Interviewer: The target is small ribosomal subunit protein bS20 from Bdellovibrionales: MANHKSAAKRARQSIRKTAVNNARKSTVKTAEKKLVKAIEAKDLKALPELLKNFSSQVMKAAKTGVIKKETASRKISRLSTRASATK

The starting binder is a nanobody: QVQLQESGGGLVQPGGSLRLSCAASGFTSSRSVISWVRQAPGEGREWVSFINPSLGFIYYADSVKGRFTIARDNVKNTLYLLMDSLKSDDTAVYYCAKEVARSRYGTEEYWGQGTQVTVSS

Predicted complex (target, then binder):
Amino acid sequence: MANHKSAAKRARQSIRKTAVNNARKSTVKTAEKKLVKAIEAKDLKALPELLKNFSSQVMKAAKTGVIKKETASRKISRLSTRASATK
Amino acid sequence: QVQLQESGGGLVQPGGSLRLSCAASGFTSSRSVISWVRQAPGEGREWVSFINPSLGFIYYADSVKGRFTIARDNVKNTLYLLMDSLKSDDTAVYYCAKEVARSRYGTEEYWGQGTQVTVSS
Repeated sequence: MANHKSAAKRARQSIRKTAVNNARKSTVKTAEKKLVKAIEAKDLKALPELLKNFSSQVMKAAKTGVIKKETASRKISRLSTRASATK
Repeated sequence: QVQLQESGGGLVQPGGSLRLSCAASGFTSSRSVISWVRQAPGEGREWVSFINPSLGFIYYADSVKGRFTIARDNVKNTLYLLMDSLKSDDTAVYYCAKEVARSRYGTEEYWGQGTQVTVSS
């Protein structure tokens, strides 16, 4: 049986890990919103950098298990393809 | 109707190499991207690699970076996937998939039949 100190340590570590995962999800959502806005606004000059940043953020989230790899790779492909329609 | 045909799959030992080809027939547009997608038994699909030349964007899944190289031959309208240092985890059916941007808001997808890649000792 874990003593009181060990249980408290595990609880604090769980809270910190949850906060990190939520921050990664929020960062991905923010990057995605910027990219989608640029696609819809036909902001051709911003698209390559925004796509690169979104891809980096969603790949980091997939690597740590915050987002499924299939979801991450599919979003990258779909948004890259939609960005081509701005031309 | 868009037709996509993969070839080049087979049985290979770990550490070996293969080159996959995807030939497109039918409608082809500058608003489309052709990708390599793989699916291992019991797993979801993974977009492995694609190239979007109009945006200067090349994508590789982290699992294949440094080992796989995508190349496009615009004259032949053919997409290649050069696979080196193959591992058992690369065993999957490899599809080429065409995504067509009908608008800034959505895409349509077309899929080939797939080619089996098996990496085993």

Where do they meet?

Designer: Mostly along the target helix running from K69 to T86, with neighbouring helices contributing I39, E40, L51 and M59. The nanobody uses CDR2, CDR3, a little of CDR1 and framework residue W47, numbered sequentially rather than by an antibody scheme. All the structures and mutation effects here are computed, not measured.

Interviewer: In CDR3, R104 lies against target I39, E40 and K42, and hydrogen-bonds to the E40 backbone. Should I prioritize R104F when choosing binders to make?

Designer: No, deprioritize it; predicted binding falls. The variant has no reliable pose, so I can only suggest that a rigid, flat ring fits this spot poorly.

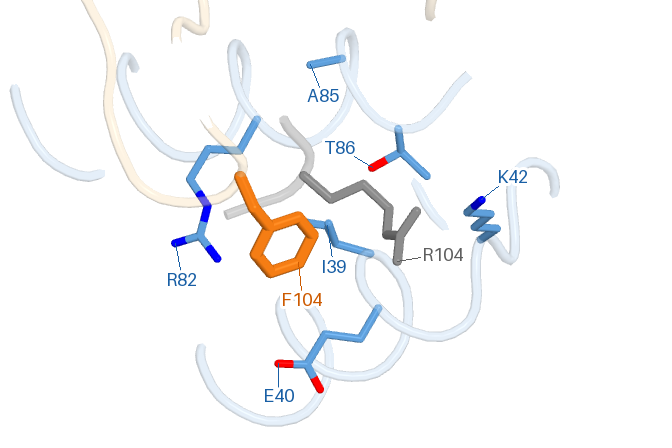
R104F near target I39, E40 and K42, with the old side chain gray, the new one orange and target residues blue. Throughout, dashed lines are the polar contacts of just the one model drawn; the text follows the consensus of the predictions, so the two can differ.

Interviewer: F57, in CDR2, rests on target L51 and I76. Suppose F57Y were introduced. What would happen?

Designer: Probably little change in predicted binding. Tyrosine keeps target L51 and trades I76 for a hydrogen bond to S55, perhaps an even exchange. The parent sequence, our best so far, stays.

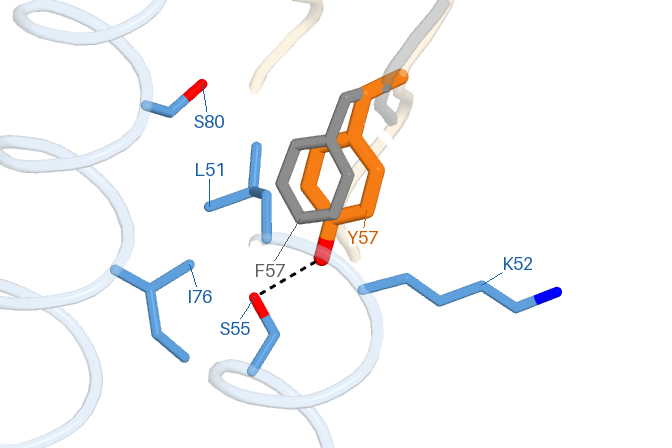
F57Y beside target L51, S55 and I76.

Interviewer: E109, in CDR3, forms a salt bridge with target R78. If E109Y were the only difference, would binding remain the same?

Designer: No, it is predicted to decrease sharply, and the pose becomes uncertain. A neutral tyrosine cannot form the salt bridge, which suggests that charge pairing matters on this basic stretch.

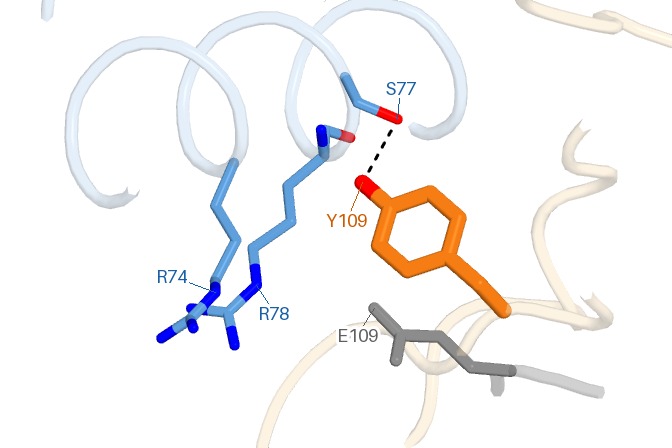
E109Y with target R74, S77 and R78.

Interviewer: L55, in CDR2, touches target A83. Does L55D confer improved recognition?

Designer: No, modelled recognition worsens. No dependable pose emerges, but placing a carboxylate against alanine's methyl group would probably cost it water without supplying a polar partner.

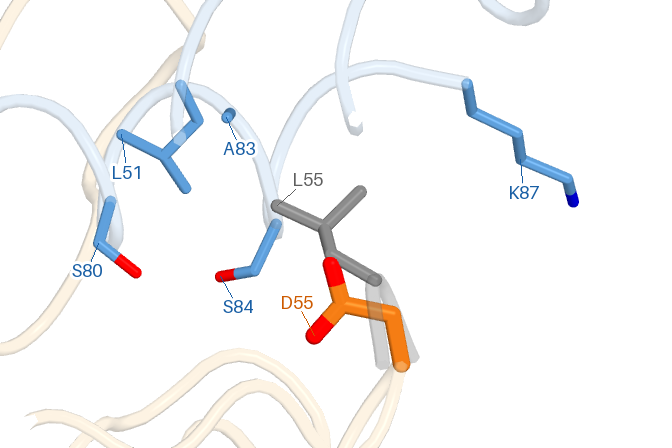
L55D near target L51, A83 and K87.

Interviewer: N52, also in CDR2, hydrogen-bonds to target S80 and S84. True or false: N52G changes binding very little.

Designer: False; predicted binding deteriorates. The binder's placement is unclear, though glycine has no side chain to make those bonds and may also loosen the loop.

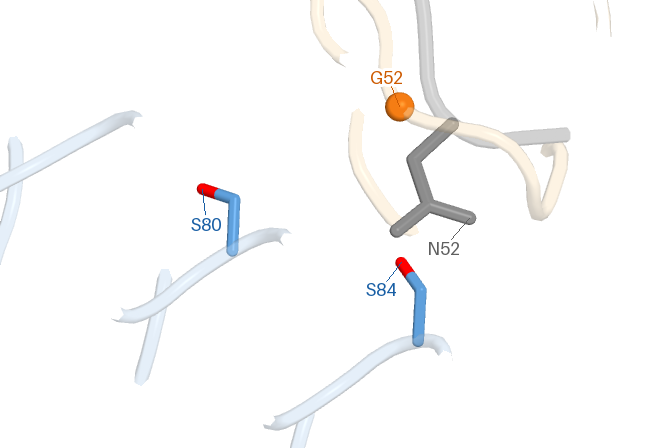
N52G opposite target S80 and S84.

Interviewer: F50, in CDR2, covers target I76, S77 and S80. Should I prioritize F50Y?

Designer: No, expected binding falls. There is no trustworthy pose to inspect. Possibly this closely packed position lacks the room or the hydrogen-bond partner for an added hydroxyl.

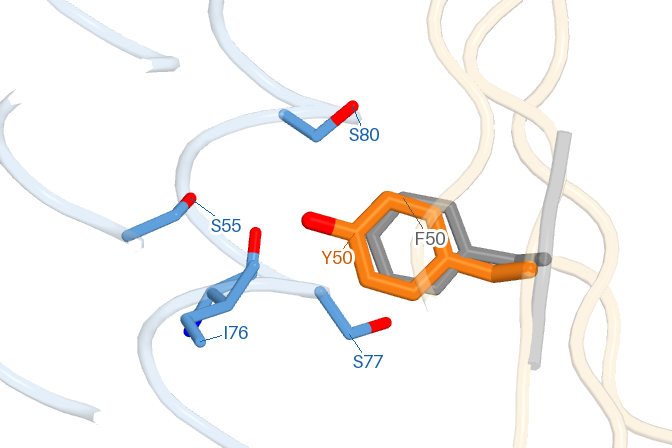
F50Y laid onto the parent's pose, with target I76, S77 and S80.

Interviewer: Back to binder R104, which contacts target I39 and E40 and sits near the similarly charged K42. Suppose it became isoleucine, R104I?

Designer: Predicted binding improves, and this becomes the parent sequence. I104 nestles against target I39, E40, A85 and T86, keeping the backbone hydrogen bond to R82. Removing charge repulsion may help, but phenylalanine removes it too, so the compact, branched shape is the likelier explanation.

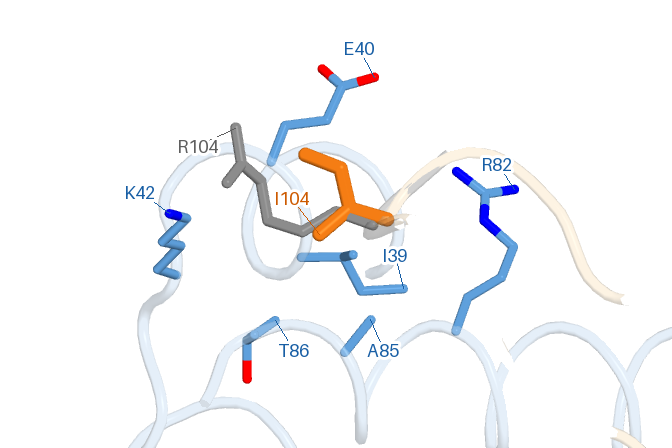
R104I among target I39, E40, A85 and T86.

Interviewer: In this parent, binder L55 touches target L47 and A83. With L55F as the only difference, would binding remain the same?

Designer: Yes, about the same in the prediction, so leucine stays. The ring also reaches target P48, S84 and K87, to no clear benefit. Given the aspartate result, being nonpolar may matter more here than being large.

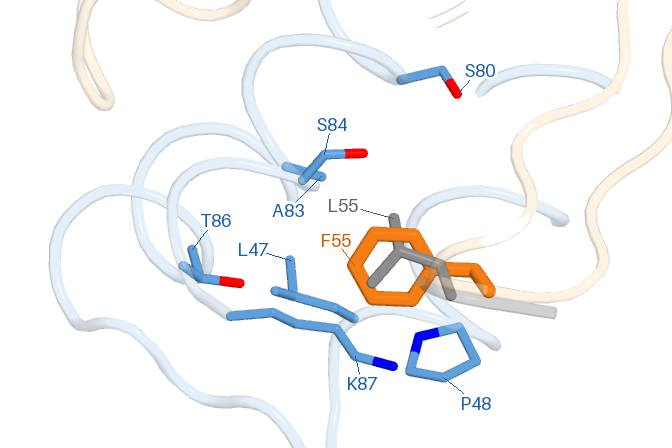
L55F with target L47, P48, A83, S84 and K87.

Interviewer: Y105, in CDR3, leans on target E40. Does Y105W improve recognition?

Designer: No, computed recognition worsens. Tryptophan only grazes target E40 and R82, and binder L55 loses its contact with target L47. The larger ring may be unable to settle where tyrosine does.

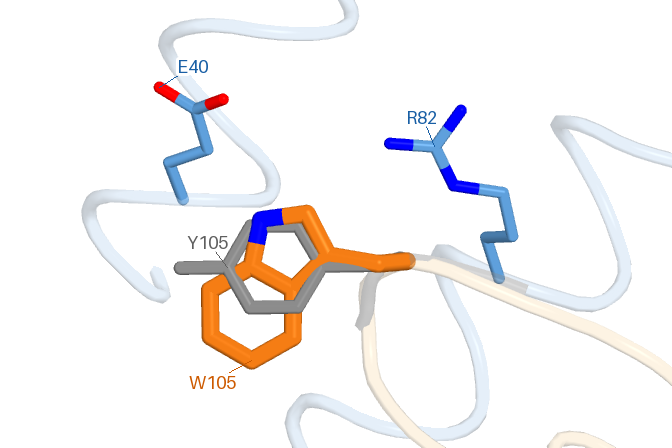
Y105W beside target E40 and R82.

Interviewer: S30, in CDR1, just brushes target S84. True or false: S30D changes binding very little.

Designer: True, as predicted, and serine stays. Aspartate is just as peripheral. Contacts shift elsewhere, with binder V33 gaining target S80 and binder E99 losing its hydrogen bond to target T81, but without an evident net effect.

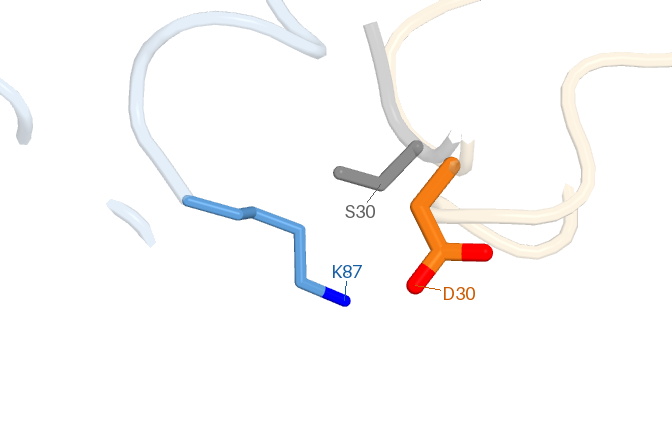
S30D shown with target K87.

Interviewer: Binder F57 now rests on target L51. Is F57N one to prioritize?

Designer: No; predicted binding falls steeply, leaving no convincing pose. Since tyrosine is tolerated, the likely problem is that a small, polar amide cannot replace the ring's broad packing surface.

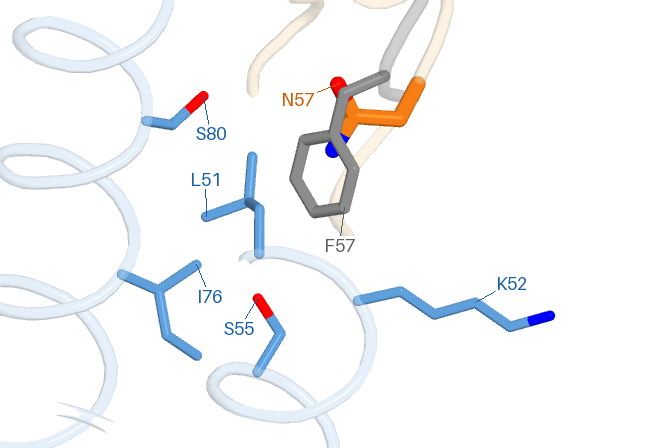
F57N near target L51, S55 and I76.

Interviewer: R31, in CDR1, contacts target A85. What would happen if R31Y were introduced?

Designer: Binding is expected to weaken. Tyrosine touches target S84, A85 and K87 and hydrogen-bonds to the K87 backbone. However, binder E99 loses contacts with target S77 and T81, and binder L55 leaves target L47. Those losses also accompany the harmless S30D, so the contacts don't explain this result.

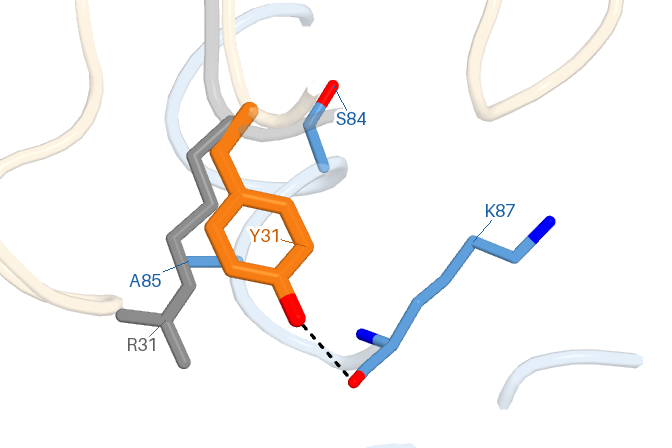
R31Y with target S84, A85 and K87.

Interviewer: G106, in CDR3, scarcely reaches target R82. If G106T were the only change, would binding stay the same?

Designer: No, it is predicted to increase, and G106T joins R104I in the parent sequence. Threonine makes no consistent contact with the target, so direct contacts don't account for the gain. Replacing a flexible glycine might steady the loop.

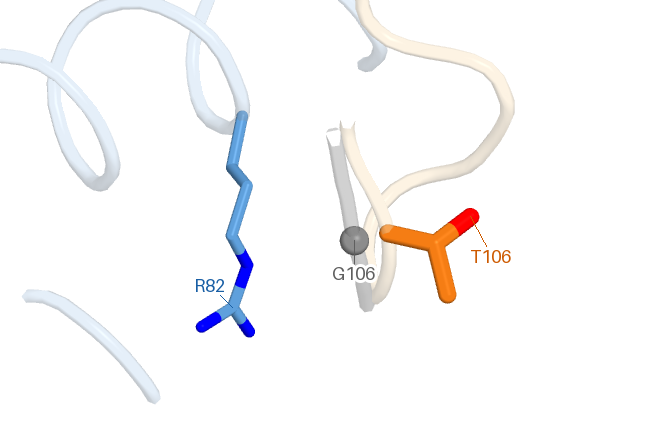
G106T shown with target R82.

Interviewer: In the new parent, binder F57 lies against target L51, K52, S55 and I76. Does F57M confer better recognition?

Designer: No, modelled recognition is far worse. Methionine retains only target L51. Together with the tyrosine and asparagine trials, this suggests that the position needs an aromatic ring, and that a flexible hydrophobic chain is not enough.

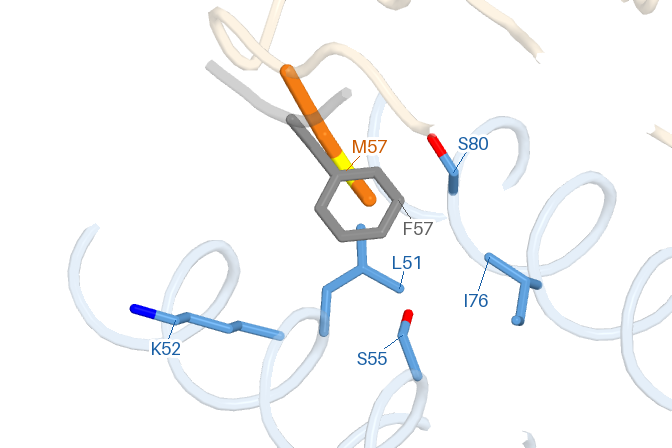
F57M among target L51, K52, S55 and I76.

Interviewer: T107, in CDR3, sits on target T81. True or false: T107I makes very little difference to binding.

Designer: False; predicted binding improves, and the mutation is carried forward. Isoleucine keeps target T81 and adds R78 and R82. It branches like threonine but is longer and nonpolar, which probably suits the hydrocarbon stems of those arginines.

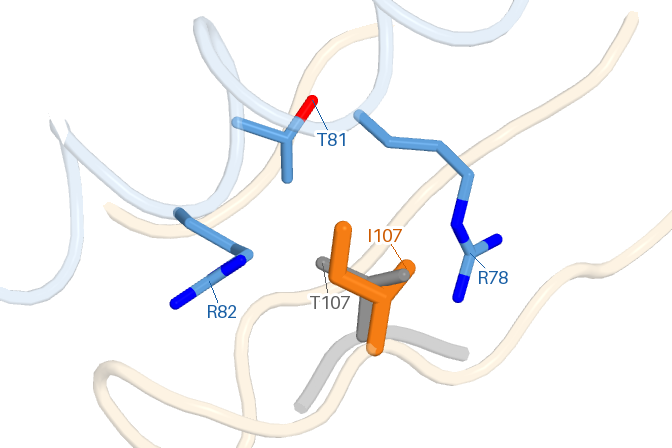
T107I beside target R78, T81 and R82.

Interviewer: Binder R31 now both touches target A85 and hydrogen-bonds to its backbone. Should I prioritize R31Y in this background?

Designer: No, here computed binding falls a long way. Tyrosine contacts target S84 and K87 but gives up A85, while binder S54 stops packing against target K87. Arginine may suit this helix end better, and with its hydrogen bond in place there may be more to lose.

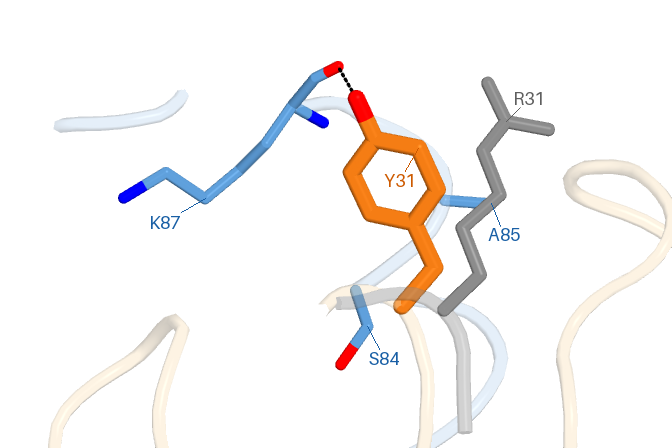
R31Y in the updated parent, near target S84, A85 and K87.

Interviewer: S35, in CDR1, has only a glancing contact with target S77. Suppose we introduce S35F?

Designer: Binding would be expected to weaken greatly. Phenylalanine engages target S77 no better. Binder E99 gains a salt bridge to target R78, but binder R31 loses its hydrogen bond and binder R45 approaches the positive target R74. The bulky ring may disturb the nanobody's own packing, though the contacts don't establish that.

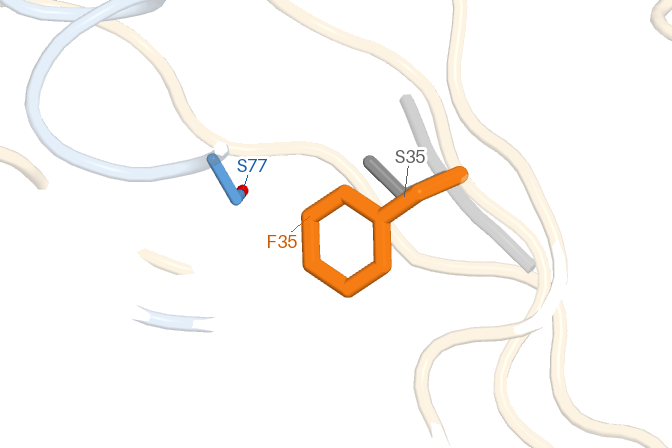
S35F opposite target S77.

Interviewer: Y59, in CDR2, lies across target M59, S73 and I76. With Y59R as the only difference, would binding hold steady?

Designer: No, it is predicted to decrease sharply. Arginine merely skims target S55, M59 and I76, and binder W47 loses its backbone hydrogen bond to target S73. A flexible, charged side chain is probably a poor substitute for a ring on this largely nonpolar patch.

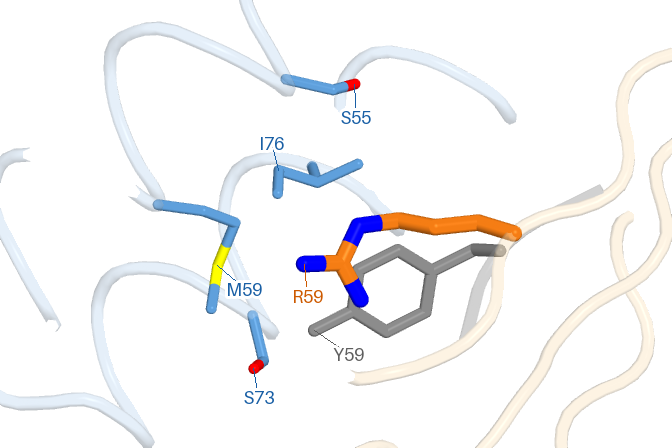
Y59R with target S55, M59, S73 and I76.

Interviewer: Which design comes out best overall?

Designer: The one carrying R104I, G106T and T107I, all in CDR3. Its predicted binding is far better than the starting nanobody's, and its interface is modelled with confidence. Its sequence is: QVQLQESGGGLVQPGGSLRLSCAASGFTSSRSVISWVRQAPGEGREWVSFINPSLGFIYYADSVKGRFTIARDNVKNTLYLLMDSLKSDDTAVYYCAKEVARSIYTIEEYWGQGTQVTVSS

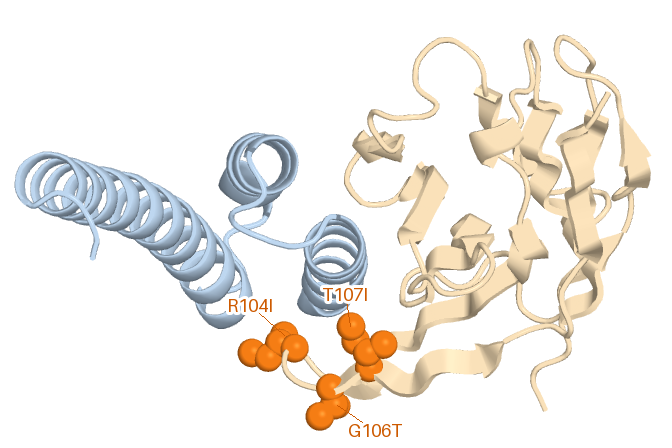
The whole final complex, with the target pale blue, the binder pale orange and the side chains that differ from the start as orange spheres.

Interviewer: So what does this target want from a binder?

Designer: The predictions favor branched, nonpolar side chains in CDR3: I104 against target I39, E40 and A85, and I107 against target R78, T81 and R82. Between them, they prefer threonine to glycine at 106. They also favor keeping the acidic E109, which pairs with target R74 and R78 in the final model.

In CDR2, they favor aromatic F50, F57 and Y59 around target I76, with tyrosine acceptable at 57. Binder position 55 does best with a nonpolar residue, and N52 supplies hydrogen bonds to target S80 and S84. Binder R31 and Y105 are worth retaining too. Binder W47 and E99 both hydrogen-bond to target S77, although no trial tests their importance.

On the binder, the predictions argue against removing the rings at 57 or 59, losing the charge at 109, or putting an acid at 55. They also discourage a hydroxyl on F50, new rings at 31, 35 or 104, and a larger ring at 105. Each position appears to need a side chain of matching shape and polarity, since extra contacts alone do not reliably improve predicted binding.